Point mutations in a nanobody against a CheY-like receiver domain

The surface covered by the nanobody comprised a β-strand and the helices on either side of it, in a CheY-like receiver domain-containing protein from Sphingomonadales. One helix presented a methionine beside a group of polar and acidic side chains, the strand offered backbone groups for hydrogen bonding, and the other helix contributed a partly nonpolar patch. All structures and binding effects described here were predicted by computation, and none was measured experimentally.

Target sequence: MHVLIIEDEPLIAMSIQDALEDAGATSFHIVENEADAVMSARDHRPGFITSDVQLKQGTGPAAVRTIRHELGEIPVIFVTATPERCIPCDPPGSVLAKPFANDDLGRAFREALAA

Starting nanobody sequence: EVQLVESGGGVVQPGGSLRLSCAASGFTISDYAMYWYRQAAGIERELIASIFSGGGSRYVKSVKGRFTISRDNSENTMYLQMNSLRAEDTGLYYCAKNVYPYIYIQNRNGRGMDYWGQGTLVTVSS

Modelled complex:
């Protein structure tokens, strides 16, 4: 499964990749801003997205909104230090708080795929 | 014109070391993530190491602790220092990049790479 990771902190992006590899994902694009997220999705449509909410340039929610508009529904986990501001998330997605344990992210990923 | 040229391959005994180089032209190497892939006979290419434009690096488990990816921006060249070589490290080694400066690709089989070198052969045999 190809996963798009929208995250502008490289160490966090590597941790997300590690957790999702352990949960069975095999292909990743990592992008640091809203515009590159959209470009990445056009290049290789992801089966799943993990996204920060706030980015240095743009936002994860705006990127997800554009990607879903162009490419259809894709399951999303928003990873955020302020999960209470994502209740409800717009656009819709699962929410995982930072900091996270790798097992928690892997479990959320498998649950989102099962739904 | 973008070109990637690998060098430094050769025959080495188990436990030995080699340093591979990837000389880049037609772009500034520090603006892109750069990648090392290898291909053993009869299997797909596999991603083994990445260096991000900001300088962080990532390795697959089979080479972590033994291989070091680096670059010299003044020489526009990427390197792979390979230590403690094993027979399973035998293969054709490629450097690669994608066309986008800030999309970091972690695809095991090389999907998404737009430019490849021609490869340099590493043989680990006793």
């Amino acid at each position: 499964m190809h996963v798009l990771i929208i995250e502008d902190e490289p160490l966090i992006a590597m941790s997300i990749q590690d957790a999702l590899e352990d949960a069975g994902a095999t292909s990743f694009h990592i992008v640091e801003n809203e515009a590159d997220a959209v470009m990445s999705a056009r290049d290789h449509r992801p089966g799943f997205i993990t996204s920060d909410v706030q980015l240095k340039q743009g936002t994860g929610p705006a990127a997800v909104r554009t990607i879903r508009h162009e490419l259809g529904e894709i399951p999303v986990i928003f990873v955020t230090a302020t999960p209470e501001r994502c209740i409800p998330c717009d656009p819709p997605g699962s929410v995982l708080a930072k900091p996270f344990a790798n097992d928690d992210l892997g479990r959320a990923f498998r649950e989102a795929l099962a739904a | 014109e973008v070109q990637l040229v690998e060098s430094g391959g050769g025959v080495v005994q188990p436990g030995g070391s080699l340093r591979l180089s990837c000389a880049a032209s037609g772009f500034t190497i520090s603006d892109y993530a750069m990648y090392w892939y290898r291909q053993a006979a009869g299997i797909e290419r596999e991603l083994i190491a990445s260096i991000f434009s900001g300088g962080g690096s990532r390795y697959v488990k089979s080479v972590k602790g033994r291989f070091t990816i680096s670059r010299d921006n003044s020489e526009n060249t990427m390197y792979l220092q390979m230590n403690s070589l094993r027979a399973e490290d035998t293969g054709l080694y490629y450097c690669a990049k994608n066309v986008y400066p800030y999309i970091y690709i972690q695809n095991r089989n090389g999907r998404g790479m737009d430019y490849w070198g021609q490869g340099t052969l590493v043989t680990v045999s006793s």

Residues are numbered sequentially along each chain, without an antibody numbering scheme. In the starting model, the binder's CDR2 loop met the target helix bearing Met14, where binder Arg58 formed a hydrogen bond to Gln17 and salt bridges to Asp18 and Glu21. CDR3 ran along the target strand from Ser27 to Val31 and reached the helix bearing Met39. Each variant carried one mutation and was compared with the current lead, the best design up to that point.

R108N replaced a CDR3 arginine that only grazed target Thr26. The variant scored below the starting design and was not retained. No reliable binding pose was obtained, and so faint an original contact did not explain the loss. One possibility is that the positive charge contributed longer-range attraction to this acidic target.

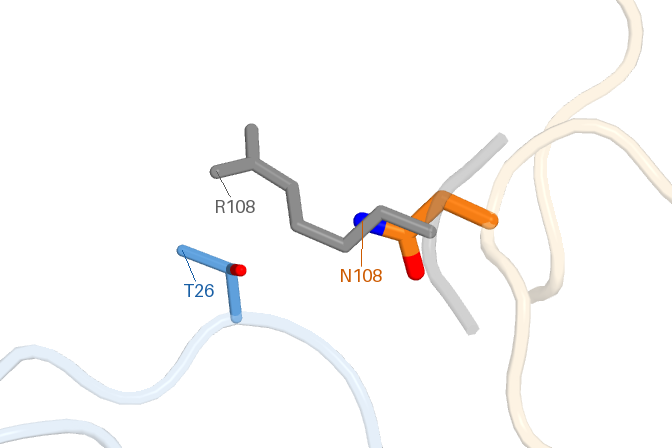
R108N near target Thr26, with the old side chain in gray, the new one in orange and target residues in blue. Only one of the repeated predictions is pictured each time, with dashes for its possible hydrogen bonds; a bond that most other predictions lack is treated as absent in the text.

F52W enlarged the CDR2 aromatic residue that rested against target Met14. It came out behind the starting design in the prediction, and Phe52 was kept. The complex could not be modelled with confidence, which suggested only that the larger indole ring found no stable seat in the loop as it then stood.

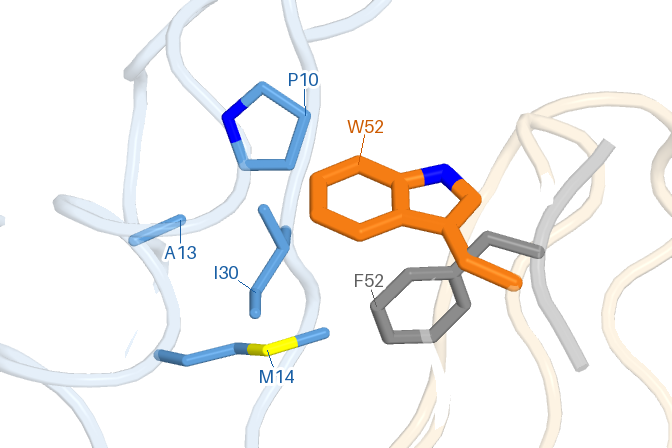
F52W with target Pro10, Ala13, Met14 and Ile30.

F52I exchanged the same ring, and its contact with target Met14, for a branched aliphatic side chain. Predicted affinity fell relative to the starting design, and the placement of the variant was uncertain. Hydrophobicity alone was apparently insufficient, perhaps because isoleucine lacks the reach and flat face with which a ring lies against methionine.

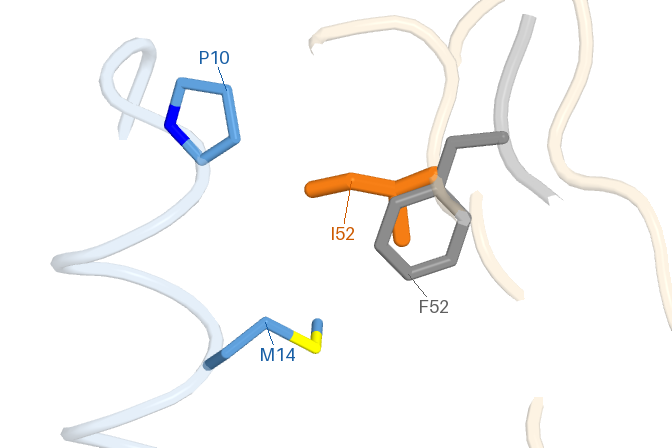
F52I beside target Pro10 and Met14.

G56V added a side chain at a CDR2 position that had made no consistent contact with the target. This variant scored far above the starting design and became the current lead. Val56 packed against target Pro10 and Met14, and binder Phe52 gained a contact with target Ile30. The valine probably covered exposed nonpolar surface on the helix and helped seat the nearby ring. Replacing glycine may also have made the loop less mobile.

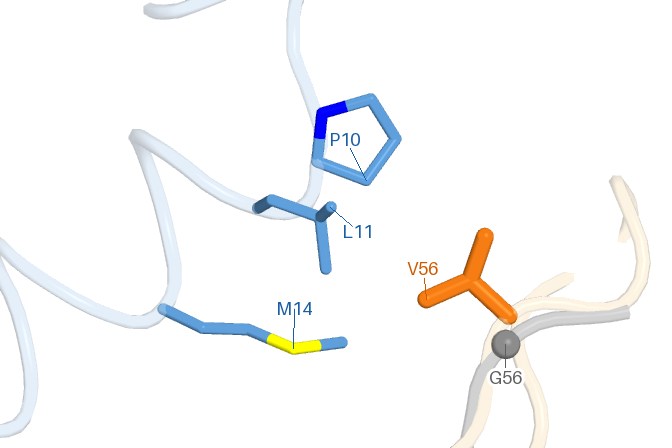
G56V with target Pro10, Leu11 and Met14.

Y102V, made on the Val56 background, altered a CDR3 tyrosine in marginal contact with target Ile30, Val31 and Asp36. It was predicted to weaken binding greatly and was set aside. There was no dependable pose, and the tyrosine's light contacts did not account for the size of the effect. Valine branches close to the backbone and may have disfavored the conformation that the loop needed here.

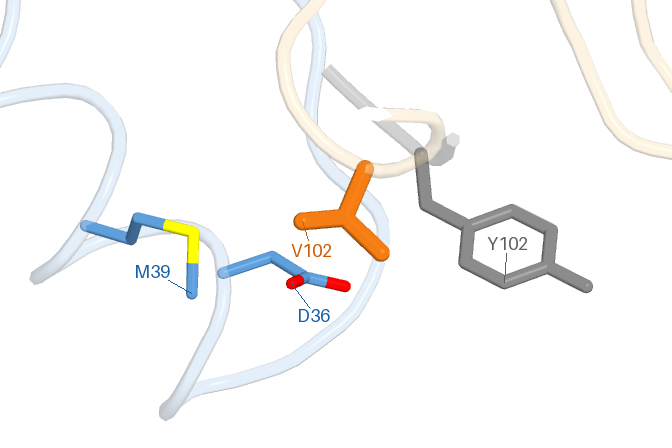
Y102V laid onto the earlier design's pose, with target Asp36 and Met39.

I103R introduced a charge in place of the CDR3 isoleucine nestled among target His29, Val31, Met39 and Ser40. The variant came out far behind the current lead in the prediction, with no well-defined complex. This largely uncharged hollow between strand and helix was probably a poor site for a long side chain whose guanidinium group is costly to remove from water.

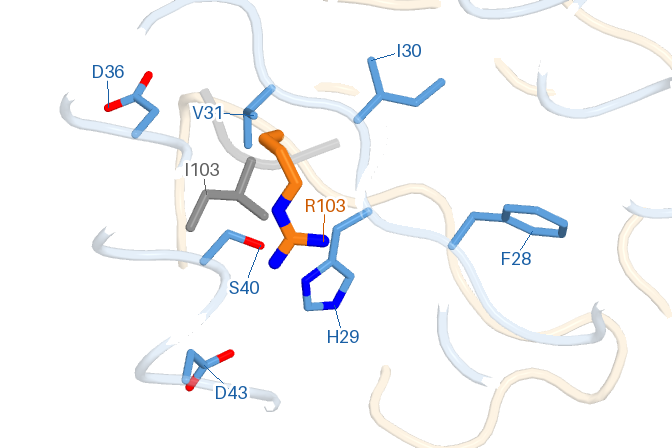
I103R with nearby target residues, including His29, Val31, Asp36 and Ser40.

I105S placed a small polar residue where a CDR3 isoleucine had leaned on target His29. Predicted affinity fell sharply, so Ile105 stayed. The variant could not be positioned reliably. Binder Ile103 and Ile105 had both contacted the histidine, and serine presumably left part of its ring uncovered while also being less inclined to an extended backbone.

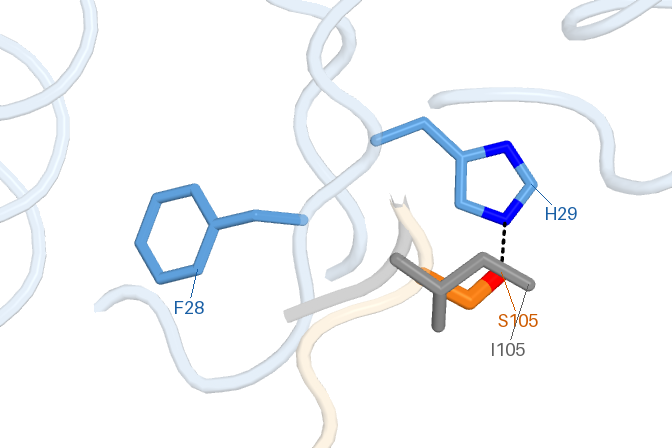
I105S beside target Phe28 and His29.

F52L substituted leucine for the CDR2 phenylalanine, which in the current lead touched target Pro10, Met14 and Ile30. It underperformed by a wide margin in silico and yielded no trustworthy pose. Together with the isoleucine result, this suggested that the patch called for a broad aromatic surface that an aliphatic side chain could not supply.

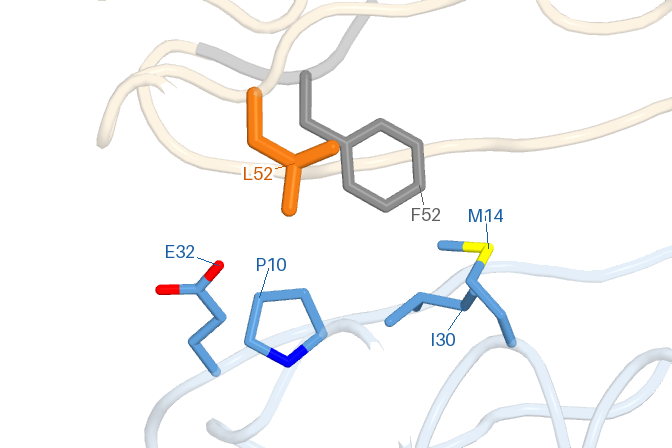
F52L with target Pro10, Met14, Ile30 and Glu32.

F52W was then tested in the presence of Val56, again replacing the ring that contacted target Pro10, Met14 and Ile30. The mutation was predicted to strengthen binding and was carried forward. Trp52 engaged the same target residues, plausibly covering more of their surface. The earlier, unfavorable F52W variant had differed only in having Gly56, so the effect of tryptophan depended on that neighbor. Val56 may have supported the indole or held the loop in a shape that accommodated it. A mutation rejected on one background can therefore merit another test once its surroundings have changed.

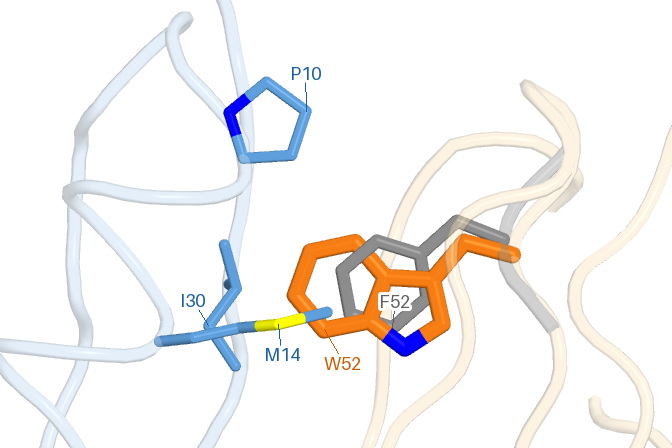
F52W on the Val56 background, with target Pro10, Met14 and Ile30.

Q106H changed a CDR3 glutamine that lay against target Gln17 and Phe28 and shared a backbone hydrogen bond with the latter. The variant scored below the current lead and was dropped. His106 preserved those contacts and added hydrogen bonds to target Gln17 and Glu21, but binder Arg58 lost its packing against Gln17 and its salt bridge to Glu21. The histidine appeared to compete with the arginine for the same partners, gaining less than it displaced.

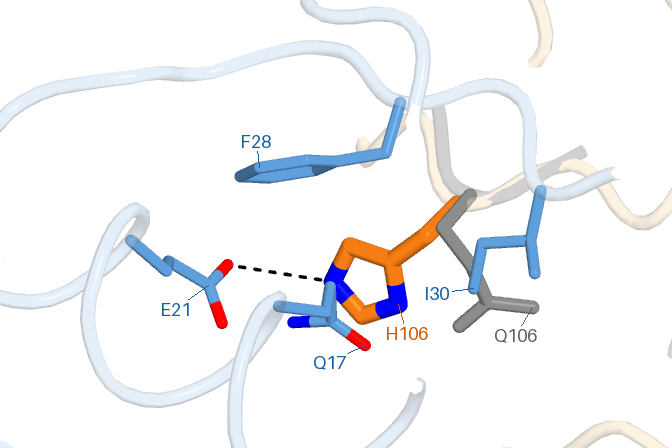
Q106H with target Gln17, Glu21, Phe28 and Ile30.

Y100V shortened the CDR3 side chain that lay across target Met39 and Asp43. Predicted affinity fell steeply, and Tyr100 was retained. No convincing pose emerged. Valine was probably too short to reach these residues, leaving that flank of the interface without support.

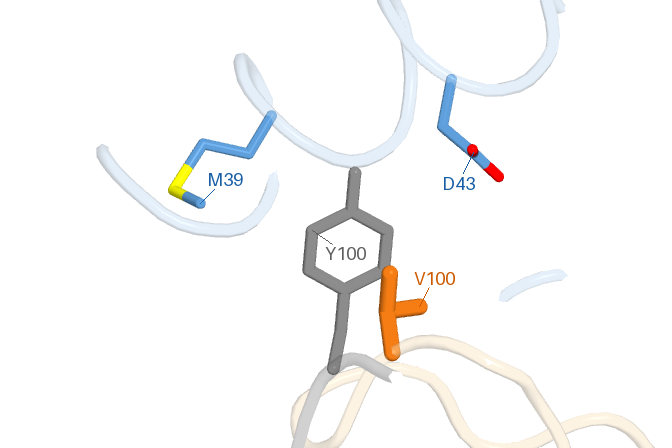
Y100V near target Met39 and Asp43.

I103F put an aromatic ring at the binder position surrounded by target His29, Val31, Met39 and Ser40. It scored far below the current lead, and its binding geometry was unresolved. Although phenylalanine kept the position nonpolar, its larger, rigid ring likely did not fit the space that isoleucine had occupied.

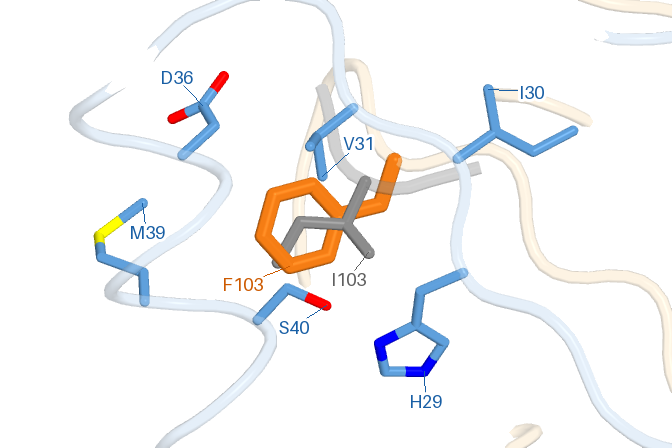
I103F with target His29, Ile30, Val31, Asp36, Met39 and Ser40.

I103L offered the same target residues a side chain of unchanged volume, with the branch moved one carbon outward. This variant came out far behind in the prediction, leaving Ile103 in place. Leu103 maintained contact with target His29 but not with Val31, Met39 or Ser40, and a new contact between binder Trp52 and target Ala13 did not compensate. Taken with the arginine and phenylalanine results, this implied that the hollow selected for the particular shape of isoleucine.

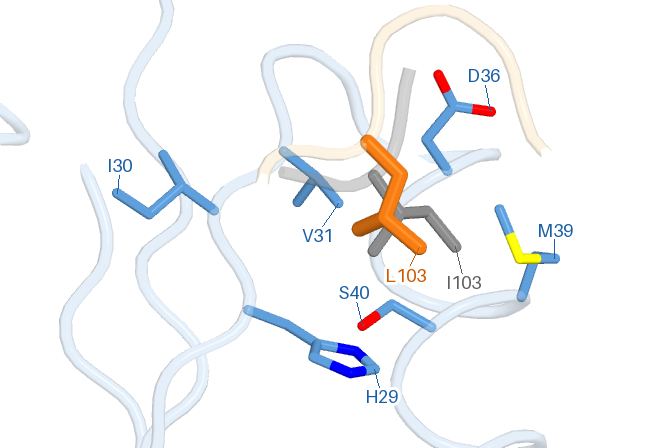
I103L with target His29, Ile30, Val31, Asp36, Met39 and Ser40.

N107W replaced a CDR3 asparagine that sat against target Ser27 and formed hydrogen bonds to that residue and to the backbone of Phe28. The variant heavily underperformed the current lead in silico and could not be placed with confidence. A bulky indole probably could not reproduce the close polar contact and may have pushed the loop off the strand.

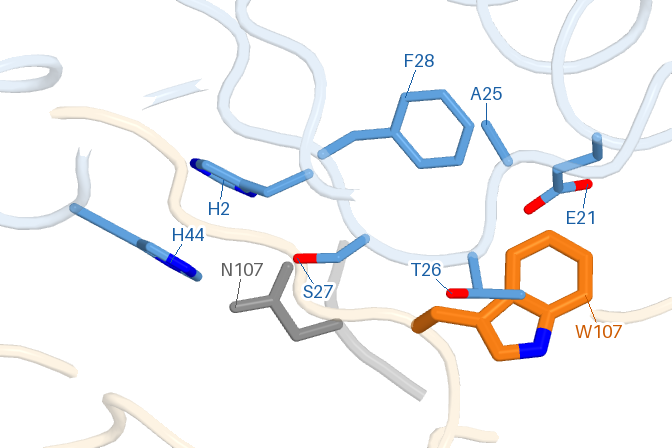
N107W laid onto the earlier design's pose, with target residues including Thr26, Ser27 and Phe28.

N107D converted the amide of the same asparagine, the partner of target Ser27 and Phe28, to a carboxylate of similar size. Predicted affinity rose, and the variant became the current lead, now carrying Trp52, Val56 and Asp107. The aspartate kept only the hydrogen bond to Ser27, so the contacts alone did not explain the gain. A charged acceptor may have made that bond more favorable.

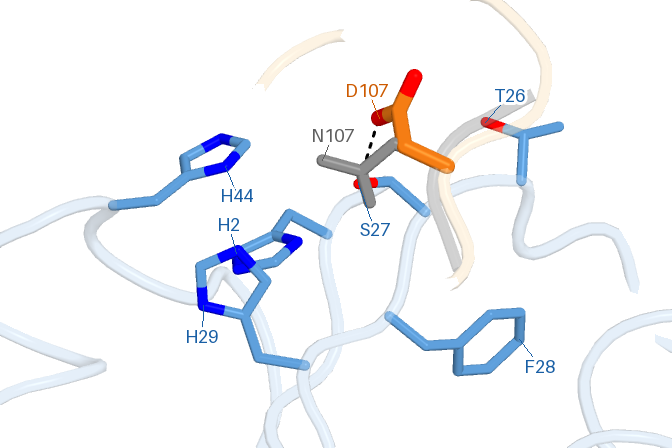
N107D with target His2, Thr26, Ser27, Phe28, His29 and His44.

W52D introduced a small acidic residue where the CDR2 indole had covered target Pro10, Met14 and Ile30. It was predicted to weaken binding severely and was discarded. No reliable complex was obtained. In keeping with the apparent need for a ring here, aspartate would have given up nonpolar packing and brought a charge to a patch ill suited to it.

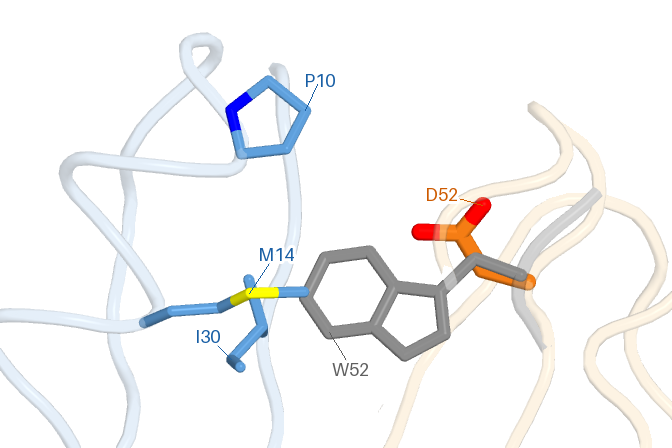
W52D laid onto the earlier design's pose, with target Pro10, Met14 and Ile30.

Y102G removed the CDR3 side chain that brushed target Ile30, Val31 and Asp36. The variant came out ahead in the prediction and was adopted as the current lead. Gly102 made only slight contact with those residues and with target Glu32. Nearby, however, binder Gln106 gained packing against target Ile30, and binder Ile103 regained the contact with target Met39 seen in earlier models. Given the large loss with valine, backbone freedom seemed to matter more here than side-chain contact, and glycine may have let the loop settle more closely onto the target.

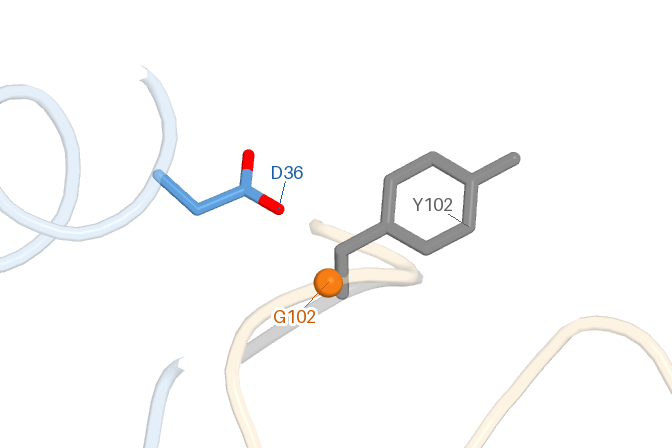
Y102G near target Asp36.

Y104G removed the side chain of another CDR3 tyrosine, one that packed against target Ile30 and Glu32 and was joined to Ile30 by a backbone hydrogen bond. It scored far below the current lead and was not kept. Gly104 merely skimmed target Phe28, His29 and Ile30, and the backbone bond was gone. The surrounding contacts also shifted. Binder Tyr100 left target Met39, gaining contact with His29 and a hydrogen bond to Asp43, binder Ile103 traded His29 for Ile30, and binder Arg58 lost its hydrogen bond to Gln17. Unlike Tyr102, this tyrosine apparently held CDR3 in register with the strand.

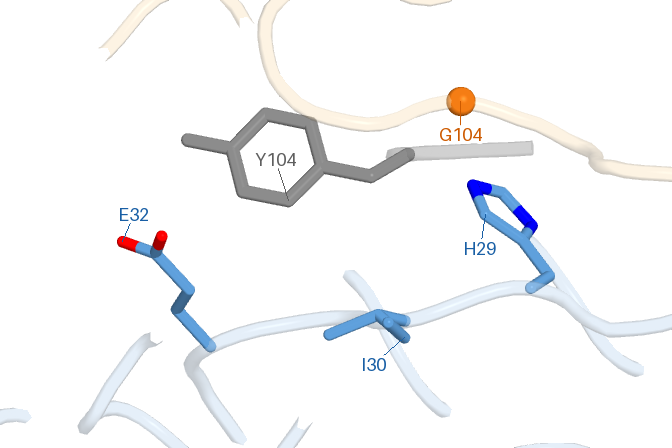
Y104G with target His29, Ile30 and Glu32.

The best design overall combined F52W, G56V, Y102G and N107D. It came out far ahead of the starting nanobody in the prediction, and its interface was modelled with confidence.

Final nanobody sequence: EVQLVESGGGVVQPGGSLRLSCAASGFTISDYAMYWYRQAAGIERELIASIWSGGVSRYVKSVKGRFTISRDNSENTMYLQMNSLRAEDTGLYYCAKNVYPGIYIQDRNGRGMDYWGQGTLVTVSS

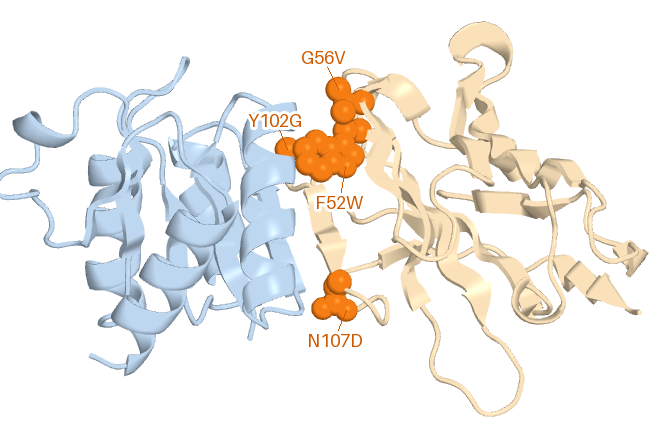
The final complex, with the target in pale blue, the binder in pale orange and the side chains that differ from the start as orange spheres.

Taken together, the predictions favored a binder that covered target Pro10, Met14 and Ile30 with an aromatic residue at position 52, preferably tryptophan when Val56 was present beside it. Along the target strand they favored backbone hydrogen bonds from Tyr104 and Gln106, with Ile105 against target His29, Ile103 in the hollow between strand and helix, and Tyr100 reaching target Met39 and Asp43. Glycine was the best residue tested at binder position 102, and aspartate, a small hydrogen-bond acceptor for target Ser27, was best at 107. In the final model, binder Arg58 paired with target Asp18 and Glu21, framework Lys61 with target Asp22, and binder Arg111 with target His44, although these positions were not varied. The predictions disfavored nonaromatic residues at binder position 52, valine at 102, even a conservative replacement of Ile103, smaller side chains at 100, 104 or 105, bulk at 107, asparagine in place of Arg108, and a histidine at 106 that drew on the partners of Arg58.